Reshaping a nanobody against the protease ATP23

The starting design is a 122-residue nanobody modelled against a mostly helical surface of ATP23, a mitochondrial inner membrane protease from Neoptera. Every structure and binding outcome here comes from computational prediction, not measurement.

The target, possibly one domain of the protein: MEFLFEDKPIKNEEKKTEENIKSPSKNDSGREWGYDLYPERRGKVSHSLMEIIFQGKGTEDVDKIKCERNVYKCIKQSPLVKLMLAALKSSGCTVDIRRHIACEECDIKVSGGYDPVLNQVIVCQNVAKKESIVQGVLTHEFIHMFDYCQNKLDFKNLDHLACTEIRAANLAHCSFVSAFLQGDASLFNIKEAHQNCVKTKALESVLAVRNVSKNDAIDAIERVFSKCYNDLEPIGRRIRRNSEDIFKAFKEAPYYGYDTDL

The starting nanobody: QVQLVESGGGLVQAGGSLRLSCAASGRTDRITMVGWFRQAPGKERDIVAAINVDFGTTYYADSVKGRFTISRDNAKNTVYLQMNSLKPEDTAVYYCNALLSLGIGGEYAQSWGQGTQVTVSS

Predicted structure:
């Protein structure tokens, strides 16, 4: 699959014909691995009466409203989300919220995704039910959009995918890790604990979206880890839980040329 | 919903060896790390060794470095602690702990085994 890159997302480009959007190829699961996790991306989803009765289907509209409300709150109130939007705008890839962010139902294994064909961040309305989780999802997927915008991400290249997933985990998810690693640091280096979290989350993300062996994904992560773990653009800091790091990153953004007064 | 079963504990003379096993069952696909902890009478539970089950990275307490080796058999979903050159101060109940990932944006959960007694006589 080739990258689709849009320098200026404008509304008339949102109405482009299907010939401007690459379709999944026909073979076993399609060549676009991971689409099984995003049923709405594969075509229409309809629910039989039996699914409504026995599986609890039919709550999607309520979940969608709640998801969209949480996305709105993050855009208006989250310094981290605002920073990512500013960085994307300064890079020539301005986010149109209605075109580029979609709340939809996903497989329970994922909380979000990035669709490079449609240039859309996916927030999984059935999984990401809290504002804090939606903030993490938006930040994670905006890192992918940023890497794509910067021409640093070819989705066909496993090392590029591993790199963007390391960066997303590092900047969006890992602040401190488990009880193994939260005790007396004399046995475990806090840096090693953090790196373990980043590697684990990156591995889960690569395997969710790419049909490769676990060993191949591990090897890719190890090849690129040092470079990608230390690449903090555009946030500029690793964000510690319950710290001022988010606000410091937001205040520092103008020095990198990002206009945070969106 | 991971169950952990420890085995291999017992009584051994100082300088001897034991191999502990931690067999995992259930949702083992969520396990990211396995660690061994020990608790001596009147003391707090301390970490001994840990392994990342995917990347193979190992961690050891200073008190056991060079004497203990943690390893994993992925096919059997089992983690081992080879304990060599045992000392009386290694006497404790040894617990296996599995760290489970609750998804990419999720937190972690832990599952504990029942414990196995190791006694090192002088």
């Amino acid at each position: 699959m080739e990258f689709l890159f849009e320098d200026k997302p404008i509304k008339n480009e949102e109405k482009k014909t299907e010939e401007n959007i690459k379709s999944p190829s026909k073979n076993d699961s399609g060549r676009e691995w991971g689409y099984d996790l995003y049923p709405e991306r594969r075509g229409k989803v309809s629910h039989s009466l039996m699914e409504i009765i026995f599986q609890g289907k039919g709550t999607e509209d309520v979940d969608k409203i709640k998801c969209e409300r949480n996305v709105y709150k993050c855009i208006k109130q989250s310094p981290l989300v605002k920073l990512m939007l500013a960085a994307l705008k300064s890079s020539g890839c301005t986010v149109d919220i209605r075109r580029h962010i979609a709340c939809e139902e996903c497989d329970i294994k994922v909380s979000g995704g990035y669709d490079p064909v449609l240039n859309q961040v996916i927030v999984c309305q059935n999984v990401a039910k809290k504002e804090s989780i939606v903030q993490g999802v938006l930040t994670h997927e905006f890192i992918h959009m940023f890497d794509y915008c910067q021409n640093k991400l070819d989705f066909k290249n496993l090392d590029h995918l591993a790199c963007t997933e390391i960066r997303a985990a590092n900047l969006a998810h890992c602040s401190f890790v488990s009880a193994f690693l939260q005790g007396d640091a004399s046995l475990f280096n806090i840096k090693e604990a953090h790196q373990n979290c980043v590697k684990t989350k990156a591995l889960e993300s690569v395997l969710a979206v790419r049909n490769v062996s676990k060993n191949d994904a591990i090897d890719a992560i190890e090849r690129v880890f040092s470079k990608c773990y230390n690449d903090l653009e555009p946030i500029g800091r690793r964000i510690r839980r319950n710290s001022e790091d988010i606000f410091k990153a937001f205040k520092e953004a103008p020095y990198y040329g990002y206009d945070t007064d969106l | 919903q991971v169950q952990l079963v420890e085995s291999g504990g017992g009584l051994v003379q100082a300088g001897g060896s034991l191999r502990l096993s931690c067999a995992a069952s259930g949702r083992t696909d969520r396990i990211t790390m396995v660690g061994w902890f020990r608790q001596a009478p009147g003391k707090e539970r301390d970490i001994v060794a840990a392994i990342n089950v995917d990347f193979g990275t190992t961690y050891y307490a200073d008190s056991v470095k060079g004497r203990f080796t943690i390893s994993r058999d992925n096919a059997k979903n089992t983690v081992y602690l080879q304990m060599n050159s045992l000392k009386p101060e290694d006497t404790a109940v040894y617990y296996c702990n599995a760290l489970l990932s609750l998804g990419i944006g999720g937190e972690y959960a832990q599952s504990w085994g029942q414990g196995t007694q190791v006694t090192v006589s002088s």

Residues are numbered sequentially along each chain, not by an antibody scheme. The nanobody's CDR2 loop sets Phe55 among target helices, while its Asp54 pairs with target Lys214. Its CDR3 loop runs past the target's Lys201 and Glu204, and its Met33, Phe37, Ile47, Asn97 and Leu99 gather around target Phe180. Each variant is built on the template, meaning the best design so far.

1. What does Gly103→Ala do in CDR3, where the glycine backbone hydrogen-bonds to target Lys201? Predicted binding is essentially unchanged, and the template stays. The nanobody shifts, its alanine meets target Lys109, and its Ile104 leaves target Ser205, in what looks like an even trade.

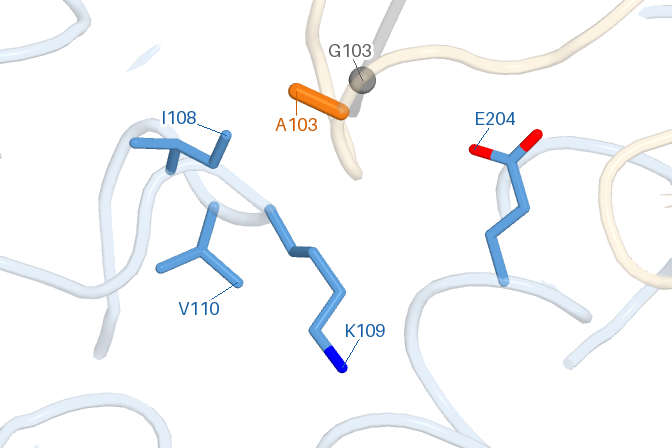
Gly103→Ala, with the old residue gray, the new one orange, and target Ile108, Lys109, Val110 and Glu204 blue. Dashes in these pictures mark polar contacts in a single prediction; a bond that most other predictions lack is treated as absent in the text.

2. How does Asp54→Asn/Ile104→Gly fare? Asp54 touches target Leu203 and forms the Lys214 salt bridge, while Ile104 lies against target Glu204 and Ser205, its backbone bonded to Lys201. The calculation has no real preference, so neither swap is kept. Asn54 rests on target Leu203 and Ile218, and Gly104 bonds backbone to backbone with target Lys109, perhaps offsetting the lost salt bridge and packing.

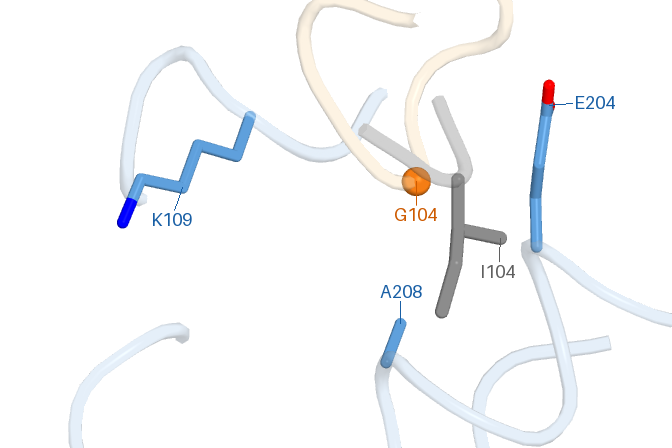
Ile104→Gly near target Lys109, Glu204 and Ala208, with the old binder laid onto the new pose.

3. What comes of Thr32→Ile/Asn52→Asp/Ile104→Pro, one swap in each binding loop? Thr32 touches target Thr200, Asn52 hydrogen-bonds to target Asn196, and Ile104's backbone bonds to target Lys201. Predicted binding is sharply reduced, and no reliable pose emerges. Proline restricts the backbone and aspartate adds a charge, but no swap can be blamed individually.

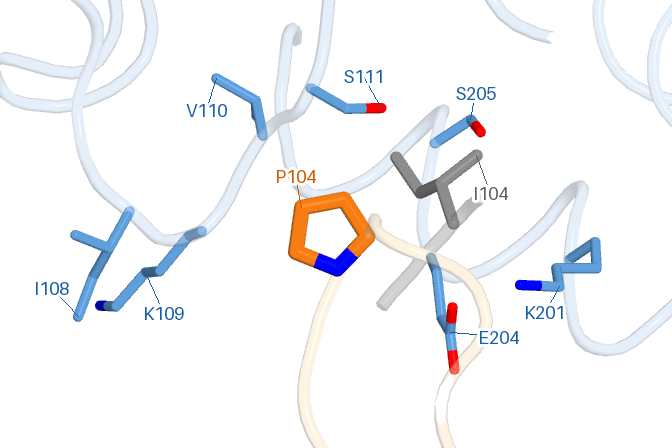
Ile104→Pro beside target Lys109, Lys201, Glu204 and Ser205.

4. What happens with Phe55→Met? The ring sits among the target's Lys199, Leu203, Ile218, Ile221 and Glu222. This single swap is strongly disfavored by the calculation, which can no longer place the nanobody with confidence. Methionine is also hydrophobic, so the site probably depends on the ring's broad, rigid shape.

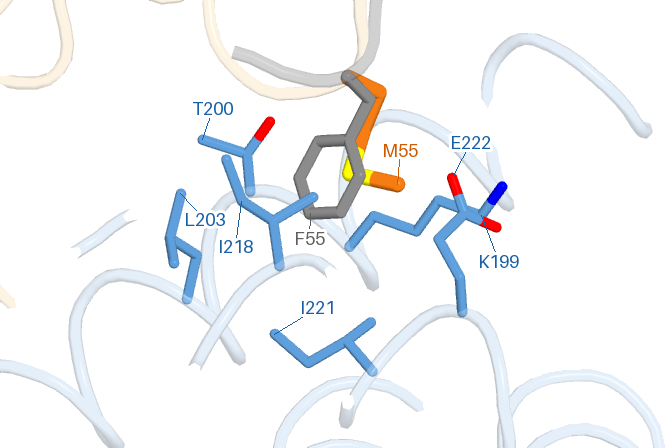
Phe55→Met laid onto the earlier design's pose, among target Lys199, Leu203, Ile218 and Ile221.

5. And the same swap within Gly35→Tyr/Asn52→Ser/Phe55→Met? Besides the ring, this changes Gly35, which grazes target Phe180, and Asn52, the partner of target Asn196. Predicted binding is reduced, again without a dependable pose. Losing the ring is a likely cause, though no contacts explain why the drop is smaller than with methionine alone.

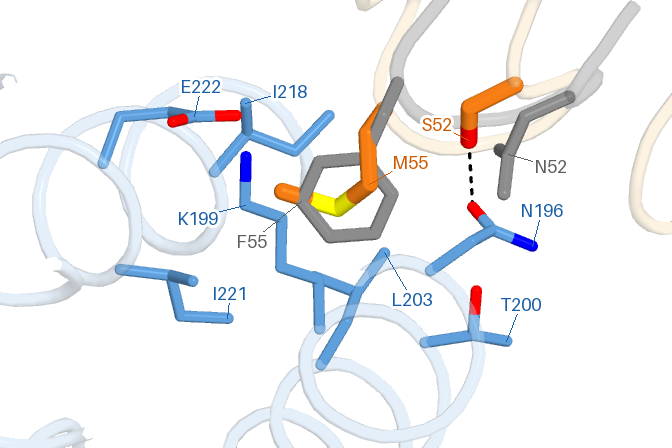
Phe55→Met and Asn52→Ser with target Asn196, Thr200, Leu203 and Ile218.

6. Where does Arg30→Ser/Leu100→Ile/Ile104→Pro lead? Of the three old residues, only Ile104 steadily touches the target, along the helix carrying Lys201. The calculation disfavors the variant and leaves its placement uncertain. Proline, shared with variant 3, may bend CDR3 unsuitably, although it is not tested alone.

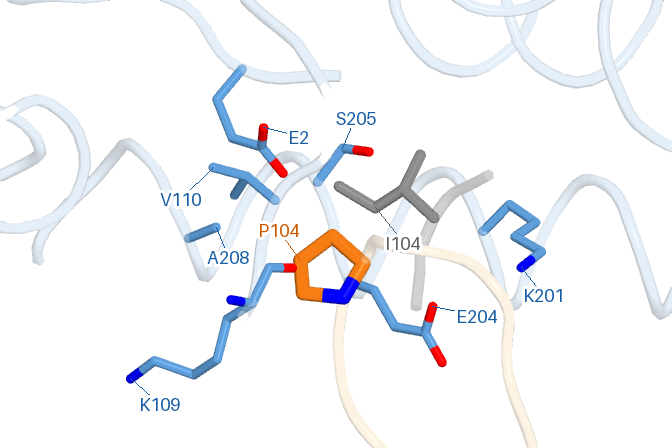
Ile104→Pro near target Lys109, Val110, Lys201 and Glu204.

7. What is the effect of Gly35→Phe/Tyr59→Trp? Gly35 in CDR1 offers target Phe180 almost nothing, while Tyr59 in CDR2 leans on target Phe188 and Glu192. Predicted binding is improved, and this becomes the template. In a shifted pose, Phe35 meets target Phe180 and Phe188, while Trp59 covers target Leu187, Phe188 and Asn196 and hydrogen-bonds to Glu192. The nanobody's Phe37, Ile47 and Leu99 lose some packing, but together the new rings seem to cover this hydrophobic patch better.

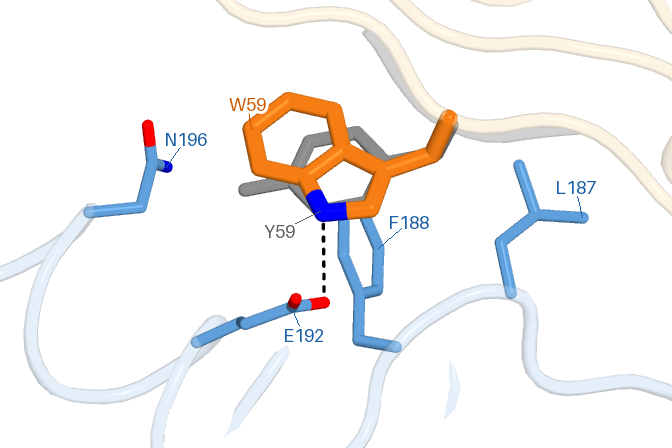
Tyr59→Trp with target Leu187, Phe188, Glu192 and Asn196, the old binder laid onto the new pose.

8. Does Gln110→Arg matter, at a CDR3 position with no lasting target contact? It is favored by the calculation and joins the template. The arginine only brushes target Gln182 and Asp184, while the nanobody's Gly103 regains its backbone bond to target Lys201. Attraction to the aspartate may contribute, as may a subtle adjustment of the loop.

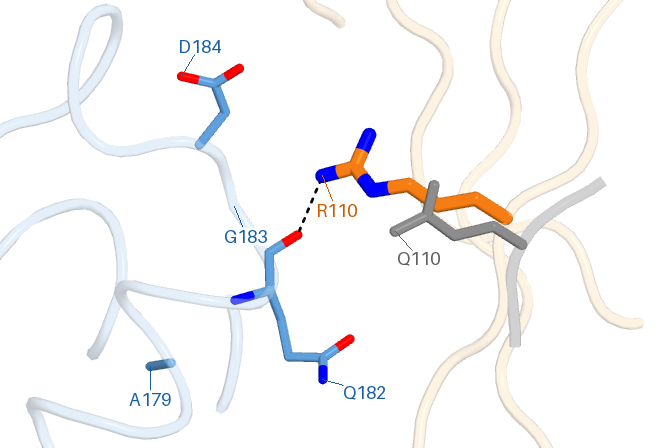
Gln110→Arg near target Ala179, Gln182, Gly183 and Asp184.

9. What if Arg110→Thr then puts a short, neutral side chain where arginine skims target Gln182 and Asp184? Predicted binding is reduced, so arginine stays. Threonine makes no steady contact, and the bond from Gly103 to target Lys201 disappears, suggesting again that arginine's reach or charge helps seat the loop.

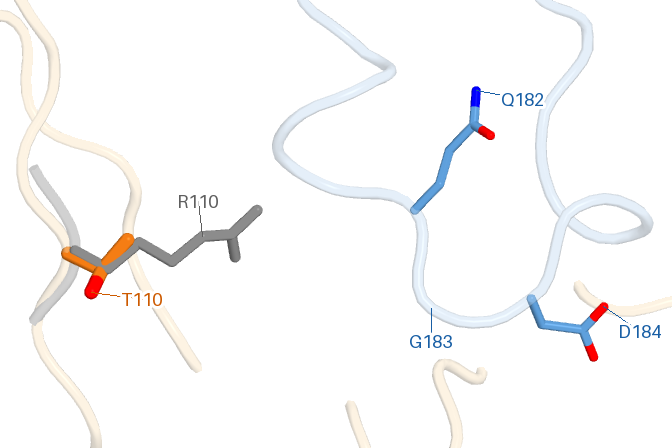
Arg110→Thr near target Gln182, Gly183 and Asp184.

10. How does CDR3 take Gly105→Asn, where the glycine hardly reaches target Lys201? Predicted binding is about the same, and the template keeps glycine. Asparagine hydrogen-bonds to target Ser111, but such a bond may only repay the cost of displacing water.

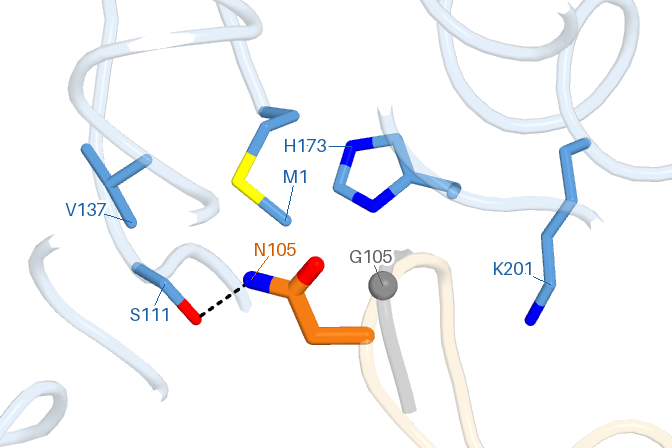
Gly105→Asn with target Ser111, Val137, His173 and Lys201.

11. What about a hydrophobic side chain at that lightly engaged spot, Gly105→Leu? The calculation neither favors nor disfavors it, and it is not carried forward. Leucine settles against target Ser111. The position apparently has room for either chemistry without gaining much from one swap alone.

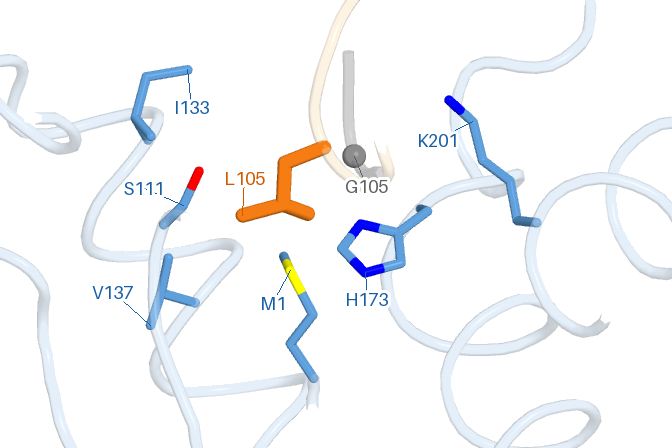
Gly105→Leu with target Ser111, Ile133, Val137 and Lys201.

12. What follows from Asp54→Ile/Gly105→Ser? Asp54 holds the salt bridge to target Lys214, and Gly105 still just skirts target Lys201. Predicted binding is greatly reduced. Ile54 lies against target Leu203, Lys214 and Ile218, while Ser105 makes only glancing contact. Hydrogen bonds vanish between Trp59 and target Glu192, and between the CDR3 backbone and target Lys201. Since position 105 tolerates other swaps, the likelier cause is leaving the target's Lys214 without its polar partner.

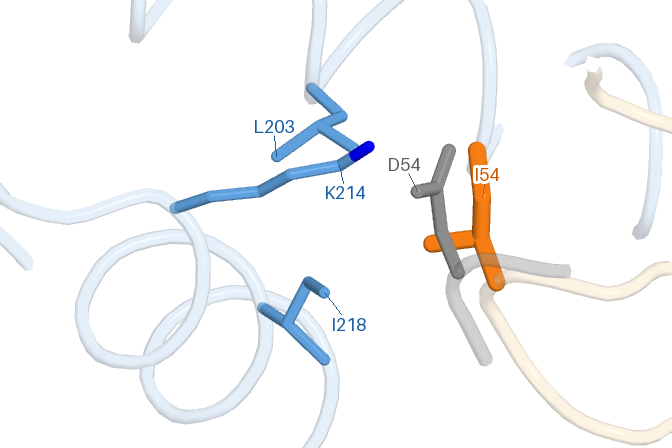
Asp54→Ile beside target Leu203, Lys214 and Ile218.

13. How does Phe55→Ile/Tyr108→Gln compare? Phe55 occupies its site by target Leu203 and Ile218, whereas Tyr108 now only grazes target Thr200 and Lys201. The calculation heavily disfavors the pair and finds no trustworthy pose. As with methionine, a side chain without the ring probably fits poorly at 55, though the glutamine may contribute.

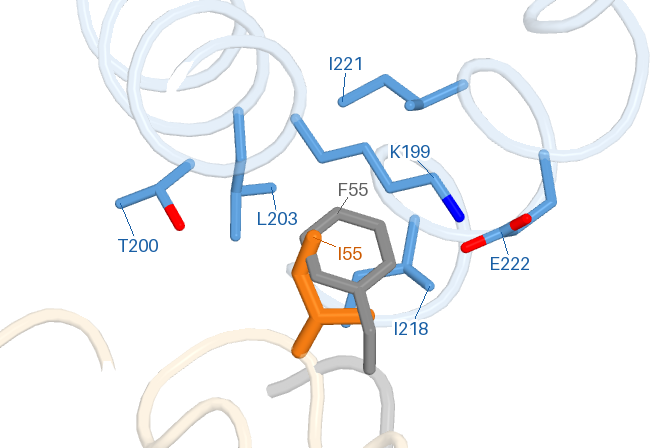
Phe55→Ile among target Lys199, Leu203, Ile218, Ile221 and Glu222.

14. What does Asp54→Asn/Ile104→Leu/Gly105→Asn bring? In the template, Asp54 pairs with target Lys214, Ile104 rests on target Glu204 and Ser205, and Gly105 sits near target Lys201. Predicted binding is improved, and all three swaps enter the template. Asn54 hydrogen-bonds to target Lys214 and touches Leu203 and Ile218. Leu104 bonds backbone to backbone with target Lys109 and contacts Val110, Glu204 and Ala208, while Asn105 bonds to the target backbone at Ile108 and Ser111. CDR3 gives up its backbone bonds to target Lys201 for what seems a better hold on this target loop. Both asparagines have appeared in neutral variants, so the gain may lie in the leucine or in the combination.

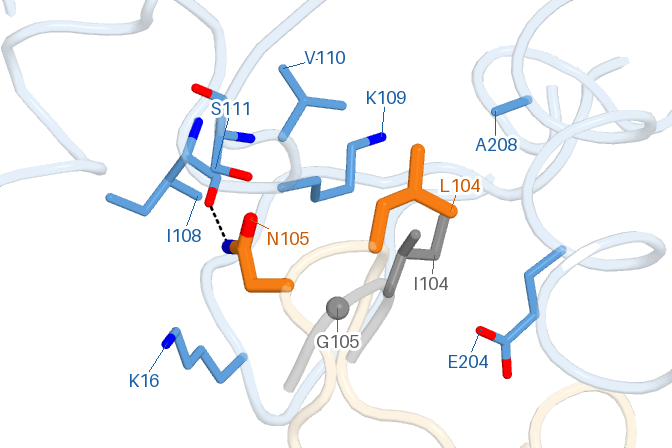
Ile104→Leu and Gly105→Asn with target Ile108, Lys109, Val110, Ser111, Glu204 and Ala208.

15. What changes with Ser101→Asn/Leu102→Asn? Ser101 hydrogen-bonds to target Glu204, and Leu102 has no consistent target partner. The variant is disfavored by the calculation. Asn101 keeps the bond and adds packing on the same glutamate, while Asn102 stays clear of the target, so the contacts do not explain the loss.

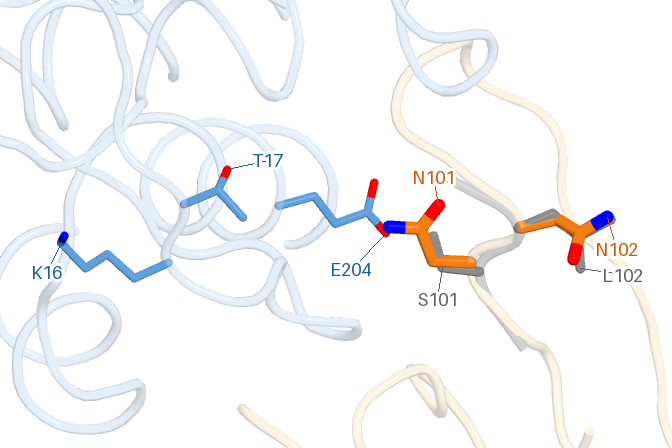
Ser101→Asn and Leu102→Asn near target Lys16, Thr17 and Glu204.

16. How does Arg27→Trp/Trp59→Arg/Leu104→Trp turn out? Arg27 has no steady target contact, Trp59 covers the patch around target Phe188, and Leu104 sits between target Val110 and Ala208. Predicted binding is reduced by a wide margin. Trp27 remains unengaged, and Arg59 forms a salt bridge with target Glu192 but loses Asn196. Trp104 makes only faint contact, Asn105 lets go of target Ile108 and Val110, and Phe35 leaves target Phe188. Tryptophan may be too bulky at 104, though the swap at 59 could matter too.

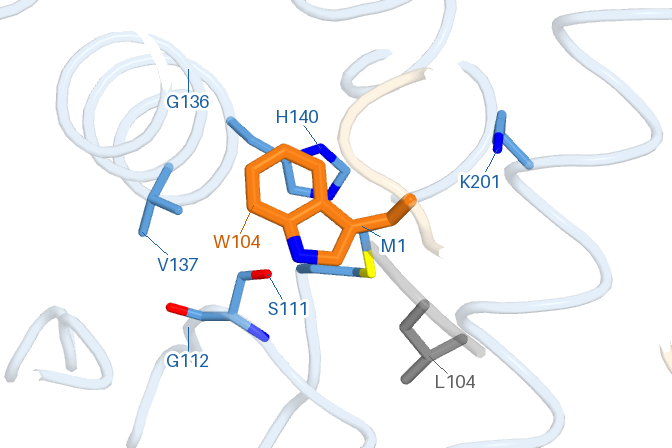
Leu104→Trp near target Ser111, Gly112, His140 and Lys201.

The best design overall is variant 14, carrying Gly35→Phe/Asp54→Asn/Tyr59→Trp/Ile104→Leu/Gly105→Asn/Gln110→Arg. Its predicted binding is greatly improved over the start, and its interface is modelled with confidence.

Its sequence: QVQLVESGGGLVQAGGSLRLSCAASGRTDRITMVFWFRQAPGKERDIVAAINVNFGTTWYADSVKGRFTISRDNAKNTVYLQMNSLKPEDTAVYYCNALLSLGLNGEYARSWGQGTQVTVSS

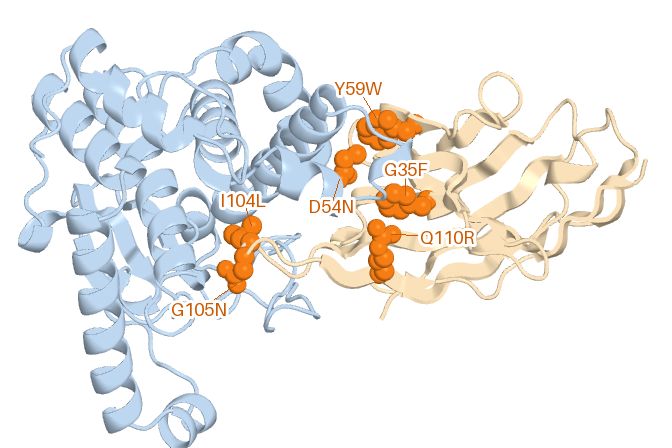
The whole final complex, with the target pale blue, the nanobody pale orange, and side chains that differ from the start as orange spheres.

The predictions favor a binder with aromatic side chains at two sites: Phe55 against the target's Leu203, Ile218 and Ile221, and Phe35 together with Trp59 around target Phe188. At binder position 54, they appear to prefer a polar partner for target Lys214, either aspartate or asparagine. In CDR3, they favor Leu104 with Asn105 along the target loop from Ile108 to Ser111, and arginine at binder position 110 despite its slight contact. The binder's Asn52 and Ser101 add hydrogen bonds to target Asn196 and Glu204, respectively.

The clearest thing to avoid, by these calculations, is trading the Phe55 ring for a nonaromatic side chain. Proline or tryptophan at binder position 104, isoleucine at 54, arginine at 59 and asparagines at 101 and 102 also deserve caution, though each is disfavored only in company with other swaps.